# Substitutions in a minibinder against a DUF6673 protein

The surface our binder covers is mostly helical, with nonpolar side chains bordered by glutamines and charged residues. It belongs to a DUF6673 domain-containing protein from Ruthenibacterium, and the binder is a helical protein of 68 residues.

Target: MATIKVLDTELELDLLDADELEKVDAALQAVEGDAQQDPALSQADNMRKQVGAVRKAFDTIFGEGTGLRVMGEKNHLGVALTAFAQLTDAVQTQRAEFERSISSIKAKYSPNRAQRRAAAKK

Starting binder: DEEIKEIIEVLDKEVDRDLSRPEANFYANILKFYIKQFEEKGDKLSEEEKEILKKMYRLRQRFLRKLQ

Every structure and binding outcome here is computed, not measured. Each mutant is made from the best design so far, the template, and compared with it.

## Isoleucine 30 to valine, lysine 32 to glutamate

In the binder's second helix, Ile30 rests against target Gln50 and Leu77, while Lys32 grazes target Gln37. Should these substitutions be adopted, the target is predicted to be held more tightly.

Val30 trades Gln50 for target Leu81, and binder Phe26 also reaches Leu81. The new glutamate remains peripheral. Better nonpolar packing may outweigh a lost hydrogen bond to target Gln43, though neither substitution is tested alone. This mutant becomes the template.

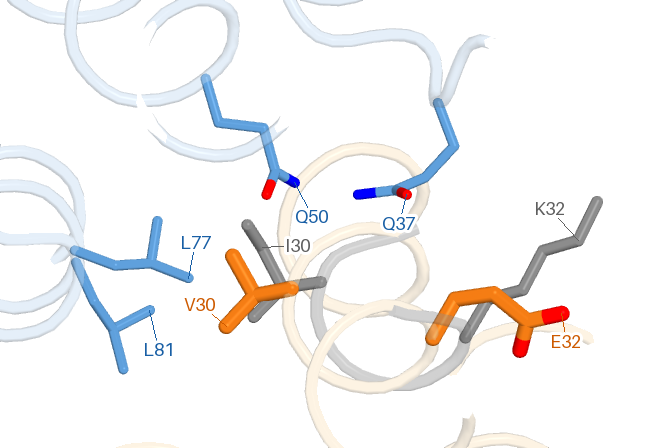
Isoleucine 30 to valine and lysine 32 to glutamate near target Gln37, Gln50, Leu77 and Leu81, with old side chains gray, new ones orange and target residues blue. Each close-up shows one of several predicted models, with close polar atoms joined by dashes; the description keeps to bonds found in a majority of the models.

## Glutamate 14 to methionine, asparagine 25 to serine

Binder Glu14, in the first helix, touches target Ala85. Asn25, in the second, lies against target Glu32 and hydrogen-bonds to its backbone. When it comes to this pair, predicted binding gets better.

Met14 covers target Ala85 and Thr88, while Ser25 keeps the contact without the hydrogen bond. Methionine plausibly suits these methyl-bearing neighbors better than a carboxylate does. Both substitutions are kept.

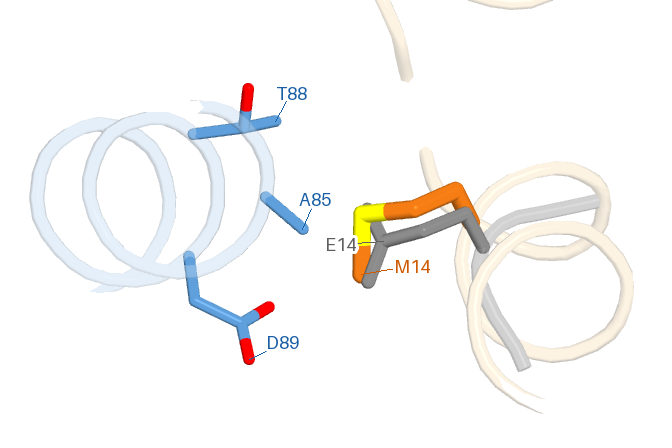
Glutamate 14 to methionine, with target Ala85, Thr88 and Asp89.

## Glutamate 3 to arginine, proline 22 to tyrosine

Binder Glu3 hydrogen-bonds to target His76, and Pro22, early in the second helix, sits against target Leu28 and Gln29. As a variant of the template, this mutant is predicted to be a far weaker binder.

The model cannot place it reliably, so there are no contacts to interpret. Either the charge reversal or the bulky ring could be responsible. The template stands.

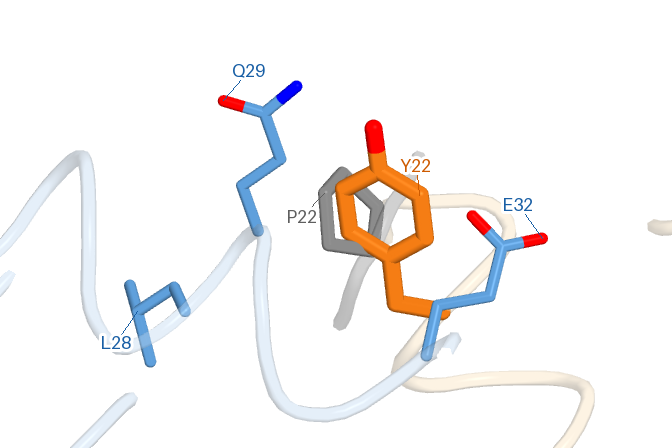
Proline 22 to tyrosine, with target Leu28, Gln29 and Glu32.

## Tyrosine 27 to phenylalanine, asparagine 29 to alanine

Binder Tyr27 lies across target Leu81, Phe84, Ala85 and Thr88, hydrogen-bonding to the last two. The backbone of Asn29 bonds to target Gln37 and Gln50. Given these substitutions, the mutant is expected to surpass the template in binding.

Phe27 keeps the packing without the hydrogen bonds, Ala29 keeps the bond to Gln50, and binder Met14 reaches target Asp89. This largely nonpolar patch apparently needs the ring more than its hydroxyl. Both substitutions carry forward.

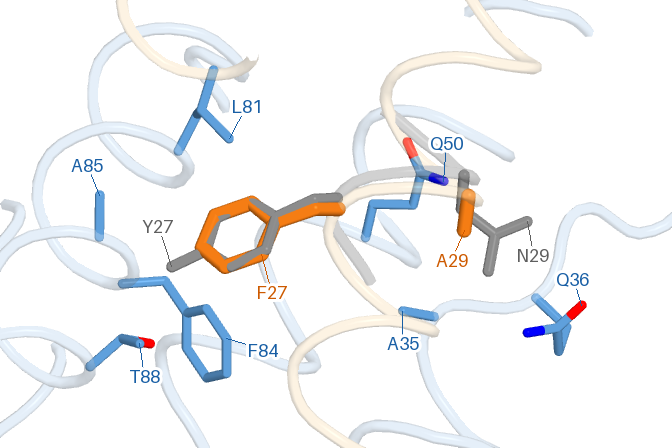
Tyrosine 27 to phenylalanine and asparagine 29 to alanine, with target Ala35, Gln50, Leu81, Phe84 and Thr88.

## Methionine 14 to asparagine, phenylalanine 26 to tyrosine

Binder Met14 spans target Ala85, Thr88 and Asp89, and Phe26 nestles among target Val31, Ala35, Val54, Leu81 and Phe84. When these substitutions enter the template, predicted binding is weakened.

Asn14 only brushes Ala85. Tyr26 keeps its neighbors and adds a hydrogen bond to the backbone of target Gln50. The cost may come from shortening residue 14 or from burying a hydroxyl in a nonpolar pocket. Neither is kept.

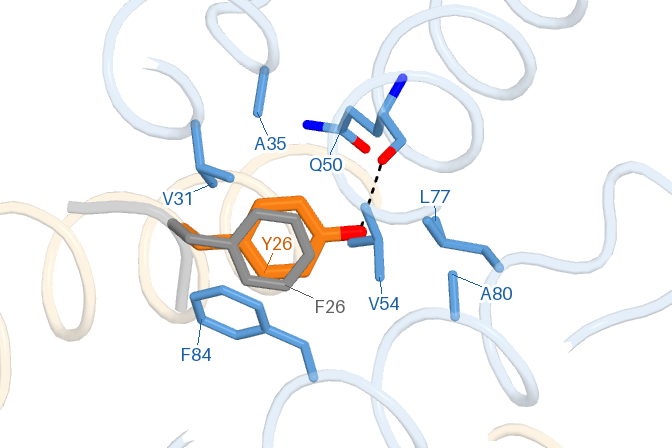
Phenylalanine 26 to tyrosine, with target Val31, Ala35, Gln50, Val54 and Phe84.

## Serine 20 to tryptophan, proline 22 to tyrosine

Ser20, in a binder loop, grazes target Leu28, while Pro22 touches target Leu28 and Gln29. The binder is altered at both sites, and its predicted grip is thereby greatly loosened.

Trp20 spreads over target Leu21, Val24, Asp25, Leu28 and Arg95, and Tyr22 adds target Glu32 and a hydrogen bond to Gln29. These added contacts do not explain the result. Both Tyr22 mutants fare badly, hinting that proline's rigidity matters near the start of this helix. We keep the template.

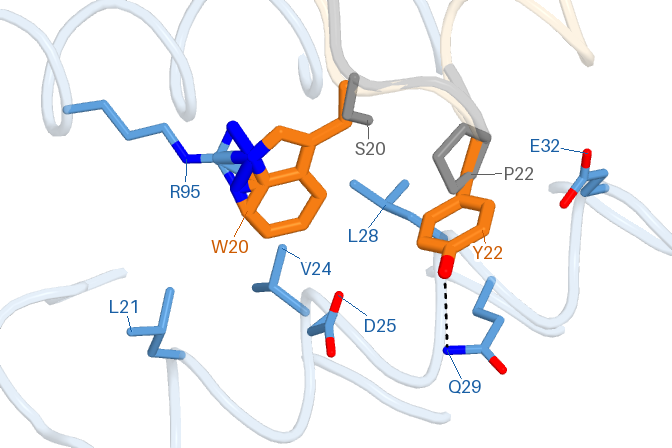
Serine 20 to tryptophan and proline 22 to tyrosine, with target Leu21, Val24, Leu28, Gln29 and Arg95.

## Aspartate 18 to glutamate, phenylalanine 27 to tryptophan

Binder Asp18, in the loop, skims target Gln92, and Phe27 covers target Leu81, Phe84, Ala85 and Thr88. Should this pair be adopted, the target is expected to be held far more weakly.

Glu18 stays marginal. Trp27 and binder Met14 both lose target Thr88, and binder Val10 and Leu11 leave target Leu81. The larger ring probably pushes the first helix away. Both substitutions are dropped.

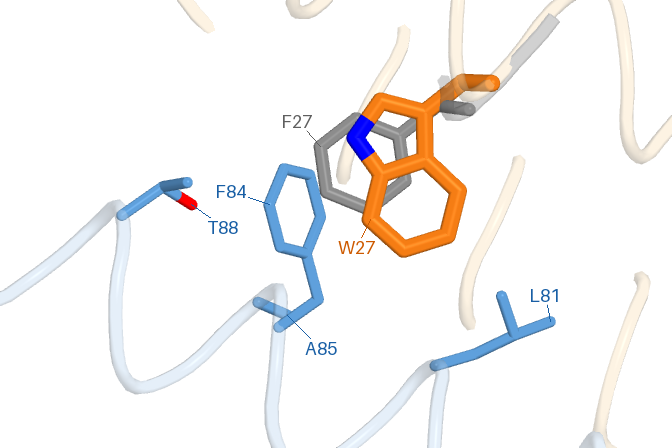
Phenylalanine 27 to tryptophan, with target Leu81, Phe84, Ala85 and Thr88.

## Glutamine 37 to serine, isoleucine 52 to glutamine

Binder Gln37 leans on target Gln43 and hydrogen-bonds to it. Ile52, in the third helix, has no lasting target contact. With these substitutions, computed binding gets better.

Ser37 keeps the hydrogen bond, Gln52 stays off the interface, and the backbone of binder Glu32 gains a bond to target Gln37. Serine may supply the same polar link with less flexibility to lose, although position 52 could contribute indirectly. This is the new template.

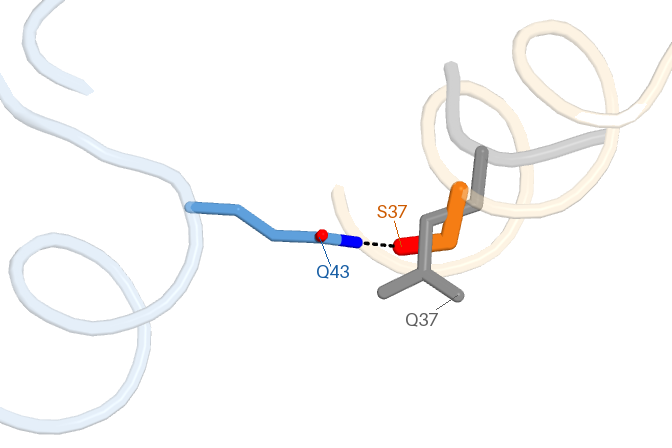
Glutamine 37 to serine, with target Gln43.

## Isoleucine 7 to methionine, serine 25 to alanine

Binder Ile7, in the first helix, meets target Gly78 and Leu81, and Ser25 meets target Glu32. This mutant is modeled as a weaker binder than the template.

Met7 retains only Leu81, Ala25 still touches Glu32, and binder Met14 loses target Asp89. Isoleucine's branched shape may fit better, or serine's hydroxyl may suit its polar surroundings. Neither substitution carries forward.

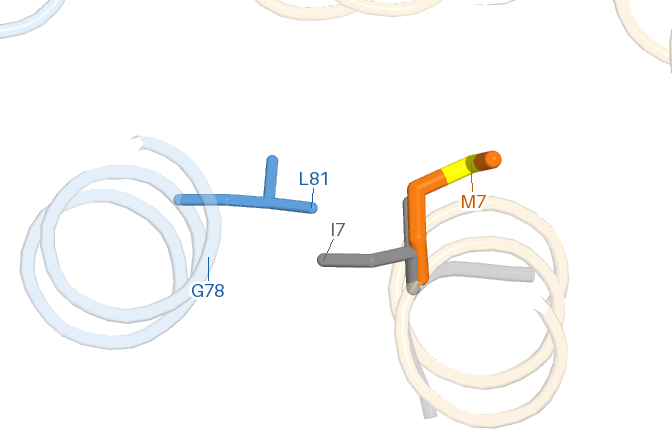
Isoleucine 7 to methionine, with target Gly78 and Leu81.

## Glutamate 3 to isoleucine, alanine 29 to leucine

Binder Glu3 hydrogen-bonds to target His76, and the backbone of Ala29 to target Gln50. Given these substitutions, the mutant is expected to fall far short of the template.

Both bonds disappear. Leu29 presses on target Glu32 and Gln36, while binder Leu11, Met14 and Phe27 each lose some contact. Leucine may wedge the partners apart, but both mutants lacking Glu3 do badly, so that loss may matter too. The template is unchanged.

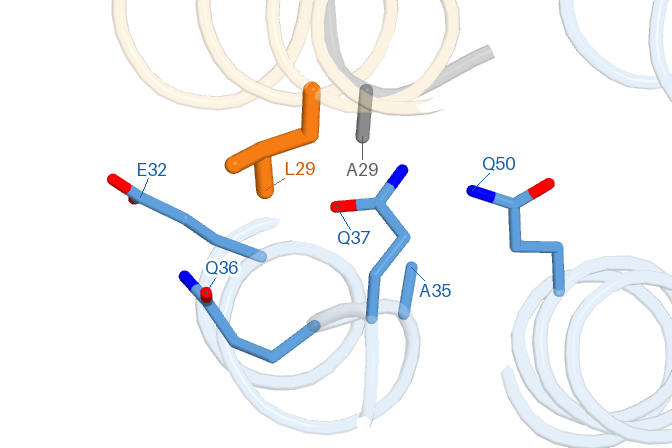
Alanine 29 to leucine, with target Glu32, Ala35, Gln36, Gln37 and Gln50.

## Phenylalanine 27 to arginine, glutamate 40 to alanine

Binder Phe27 covers the target patch from Leu81 to Thr88, whereas Glu40 makes no consistent contact. When this pair is introduced, predicted binding is sharply weakened.

Ala40 stays clear of the target, and Arg27 merely skims target Leu81 and Ala85. The salt bridge from binder Arg17 to target Asp89 also breaks. A flexible, charged chain is probably a poor replacement for a ring on this nonpolar surface. The mutant is set aside.

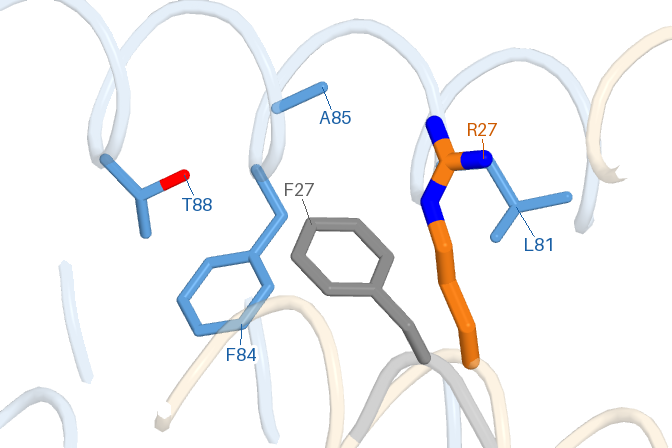
Phenylalanine 27 to arginine, with target Leu81, Phe84, Ala85 and Thr88.

## Aspartate 1 to serine, lysine 36 to isoleucine

Asp1, at the binder's tip, has no regular target contact, and Lys36 grazes target Gln37. Both are replaced, and the predicted grip is thereby tightened.

Ser1 and Ile36 are just as peripheral, and the backbone bond from binder Glu32 to target Gln37 is lost, so the contacts offer no explanation. This mutant becomes the template.

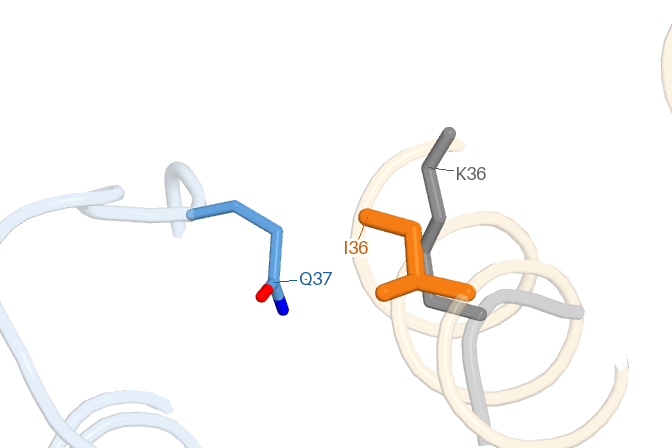
Lysine 36 to isoleucine, with target Gln37.

## Lysine 13 to arginine, tyrosine 34 to leucine

Binder Lys13 does not engage the target, while Tyr34 rests on target Leu77. Should these substitutions be adopted, the target is predicted to be held about equally tightly.

Arg13 stays uninvolved and Leu34 only brushes Leu77. New contacts from binder Ile7 to target Gly78 and binder Ala29 to target Ala35 may compensate. We retain the template.

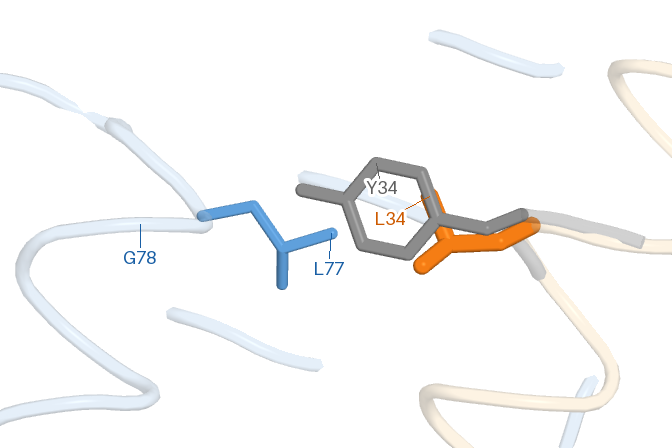
Tyrosine 34 to leucine, with target Leu77 and Gly78.

## Arginine 17 to methionine, methionine 56 to leucine

Arg17, in the binder's loop, forms a salt bridge with target Asp89. Met56, in the third helix, has no lasting target contact. With this pair, predicted binding stays about where it was.

Leu56 remains off the interface, while Met17 lies along target Thr88, Asp89 and Gln92. Packing seems able to stand in for the salt bridge. Neither substitution is kept.

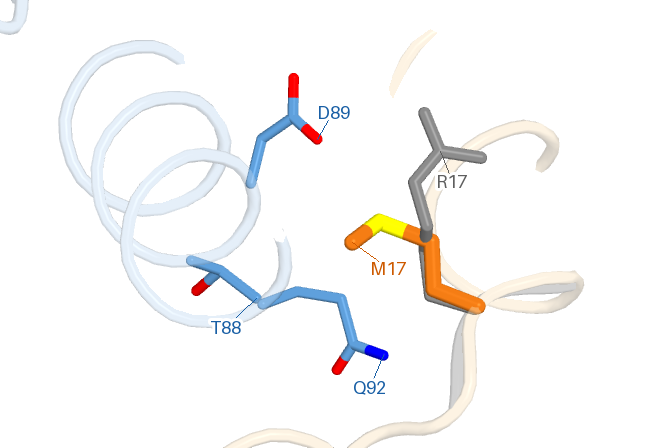
Arginine 17 to methionine, with target Thr88, Asp89 and Gln92.

## Glutamate 6 to lysine, valine 10 to threonine

In the first helix, binder Glu6 makes no consistent contact and Val10 touches target Leu81. This mutant is predicted to be about as effective a binder as the template.

Lys6 stays clear, and Thr10 preserves the Leu81 contact, probably because threonine shares valine's branched shape. The template stays.

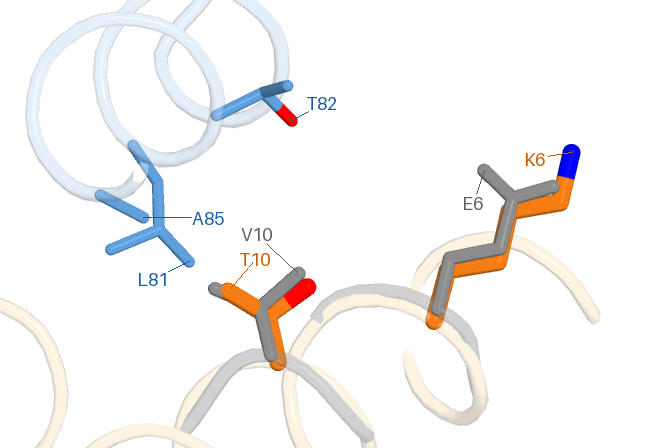
Glutamate 6 to lysine and valine 10 to threonine, with target Leu81, Thr82 and Ala85.

## Aspartate 18 to histidine, isoleucine 36 to asparagine

Binder Asp18 and Ile36 lightly touch target Gln92 and Gln37, respectively. Given these substitutions, the mutant is expected to roughly equal the template.

The backbone of His18 hydrogen-bonds to Gln92, and Asn36 bonds to Gln37. Such bonds at the rim may gain little because they replace bonds to water. Neither substitution is adopted.

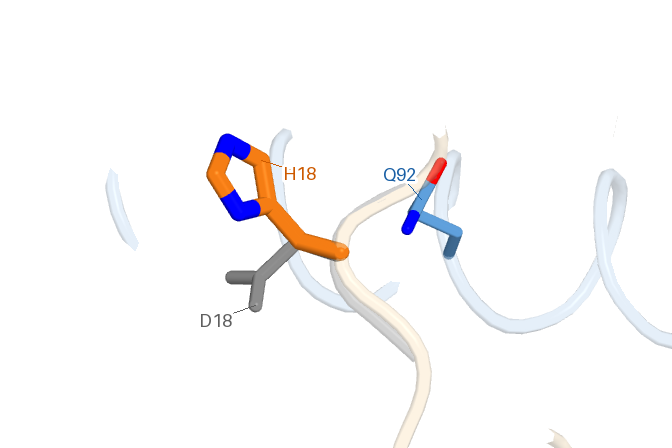
Aspartate 18 to histidine, with target Gln92.

## Arginine 17 to lysine, tyrosine 34 to glutamine

Binder Arg17 pairs with target Asp89, and Tyr34 rests on target Leu77. When these substitutions enter the template, predicted binding is greatly weakened.

Lys17 keeps the salt bridge and adds target Gln92, but Gln34 scarcely reaches Leu77. Hydrogen bonds from binder Ser25 to target Gln36 and binder Ser37 to target Gln43 vanish. Since the methionine 17 and leucine 34 mutants hold up, polarity at position 34 is the likelier cause. The template stands.

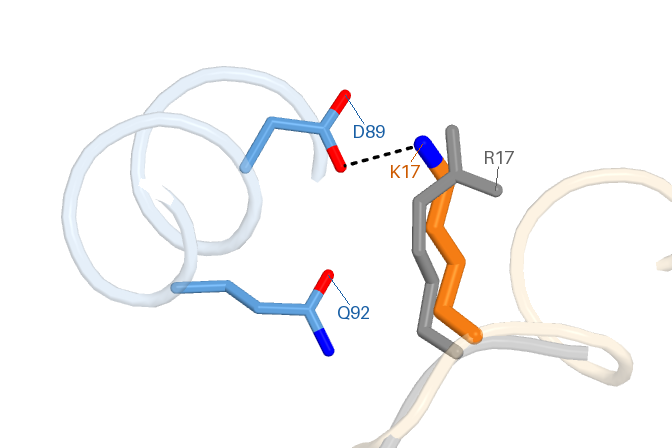
Arginine 17 to lysine, with target Asp89 and Gln92.

## What this target wants from a binder

The best design is the mutant that introduced Ser1 and Ile36, which also carries Met14, Ser25, Phe27, Ala29, Val30, Glu32, Ser37 and Gln52. It is predicted to bind far better than the start, with a confidently modeled interface.

Final binder: SEEIKEIIEVLDKMVDRDLSRPEASFFAAVLEFYIISFEEKGDKLSEEEKEQLKKMYRLRQRFLRKLQ

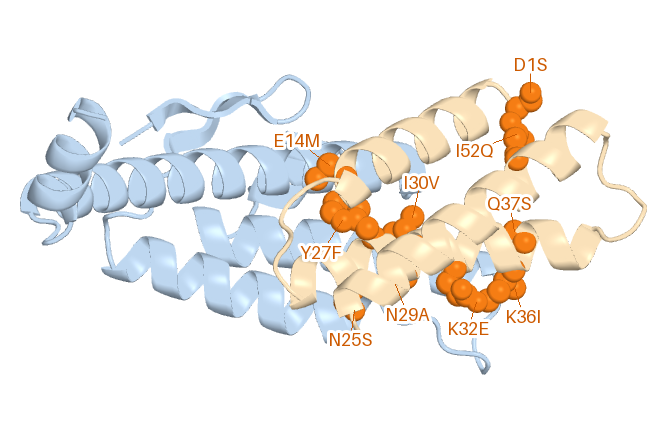
The final complex, with the target pale blue, the binder pale orange and side chains that differ from the start as orange spheres.

Because substitutions come in pairs, lessons about single positions are inferences. The predictions favor a nonpolar center on the binder's second helix: Phe26 among target Val31, Ala35, Val54 and Phe84, Phe27 across target Leu81 to Thr88, Val30 against target Leu77 and Leu81, and Phe33 beside target Met47 and Leu77. From the first helix, Ile7, Val10 and Leu11 gather around target Leu81, while the long Met14 covers target Ala85 to Asp89.

Around this center, they favor compact binder residues: Pro22 on target Leu28, Ala29 close to target Gln50, and Ser25 and Ser37 bonding to target Gln36 and Gln43. Binder Glu23 and Arg17 form salt bridges with target Arg95 and Asp89, though methionine appears to serve at 17. Position 34 seems to accept tyrosine or leucine.

The predictions argue against extra bulk at binder positions 22, 27 and 29, charge at 27, a short polar residue at 14, glutamine at 34 and, tentatively, replacing Glu3. Added contacts or hydrogen bonds alone do not ensure better predicted binding.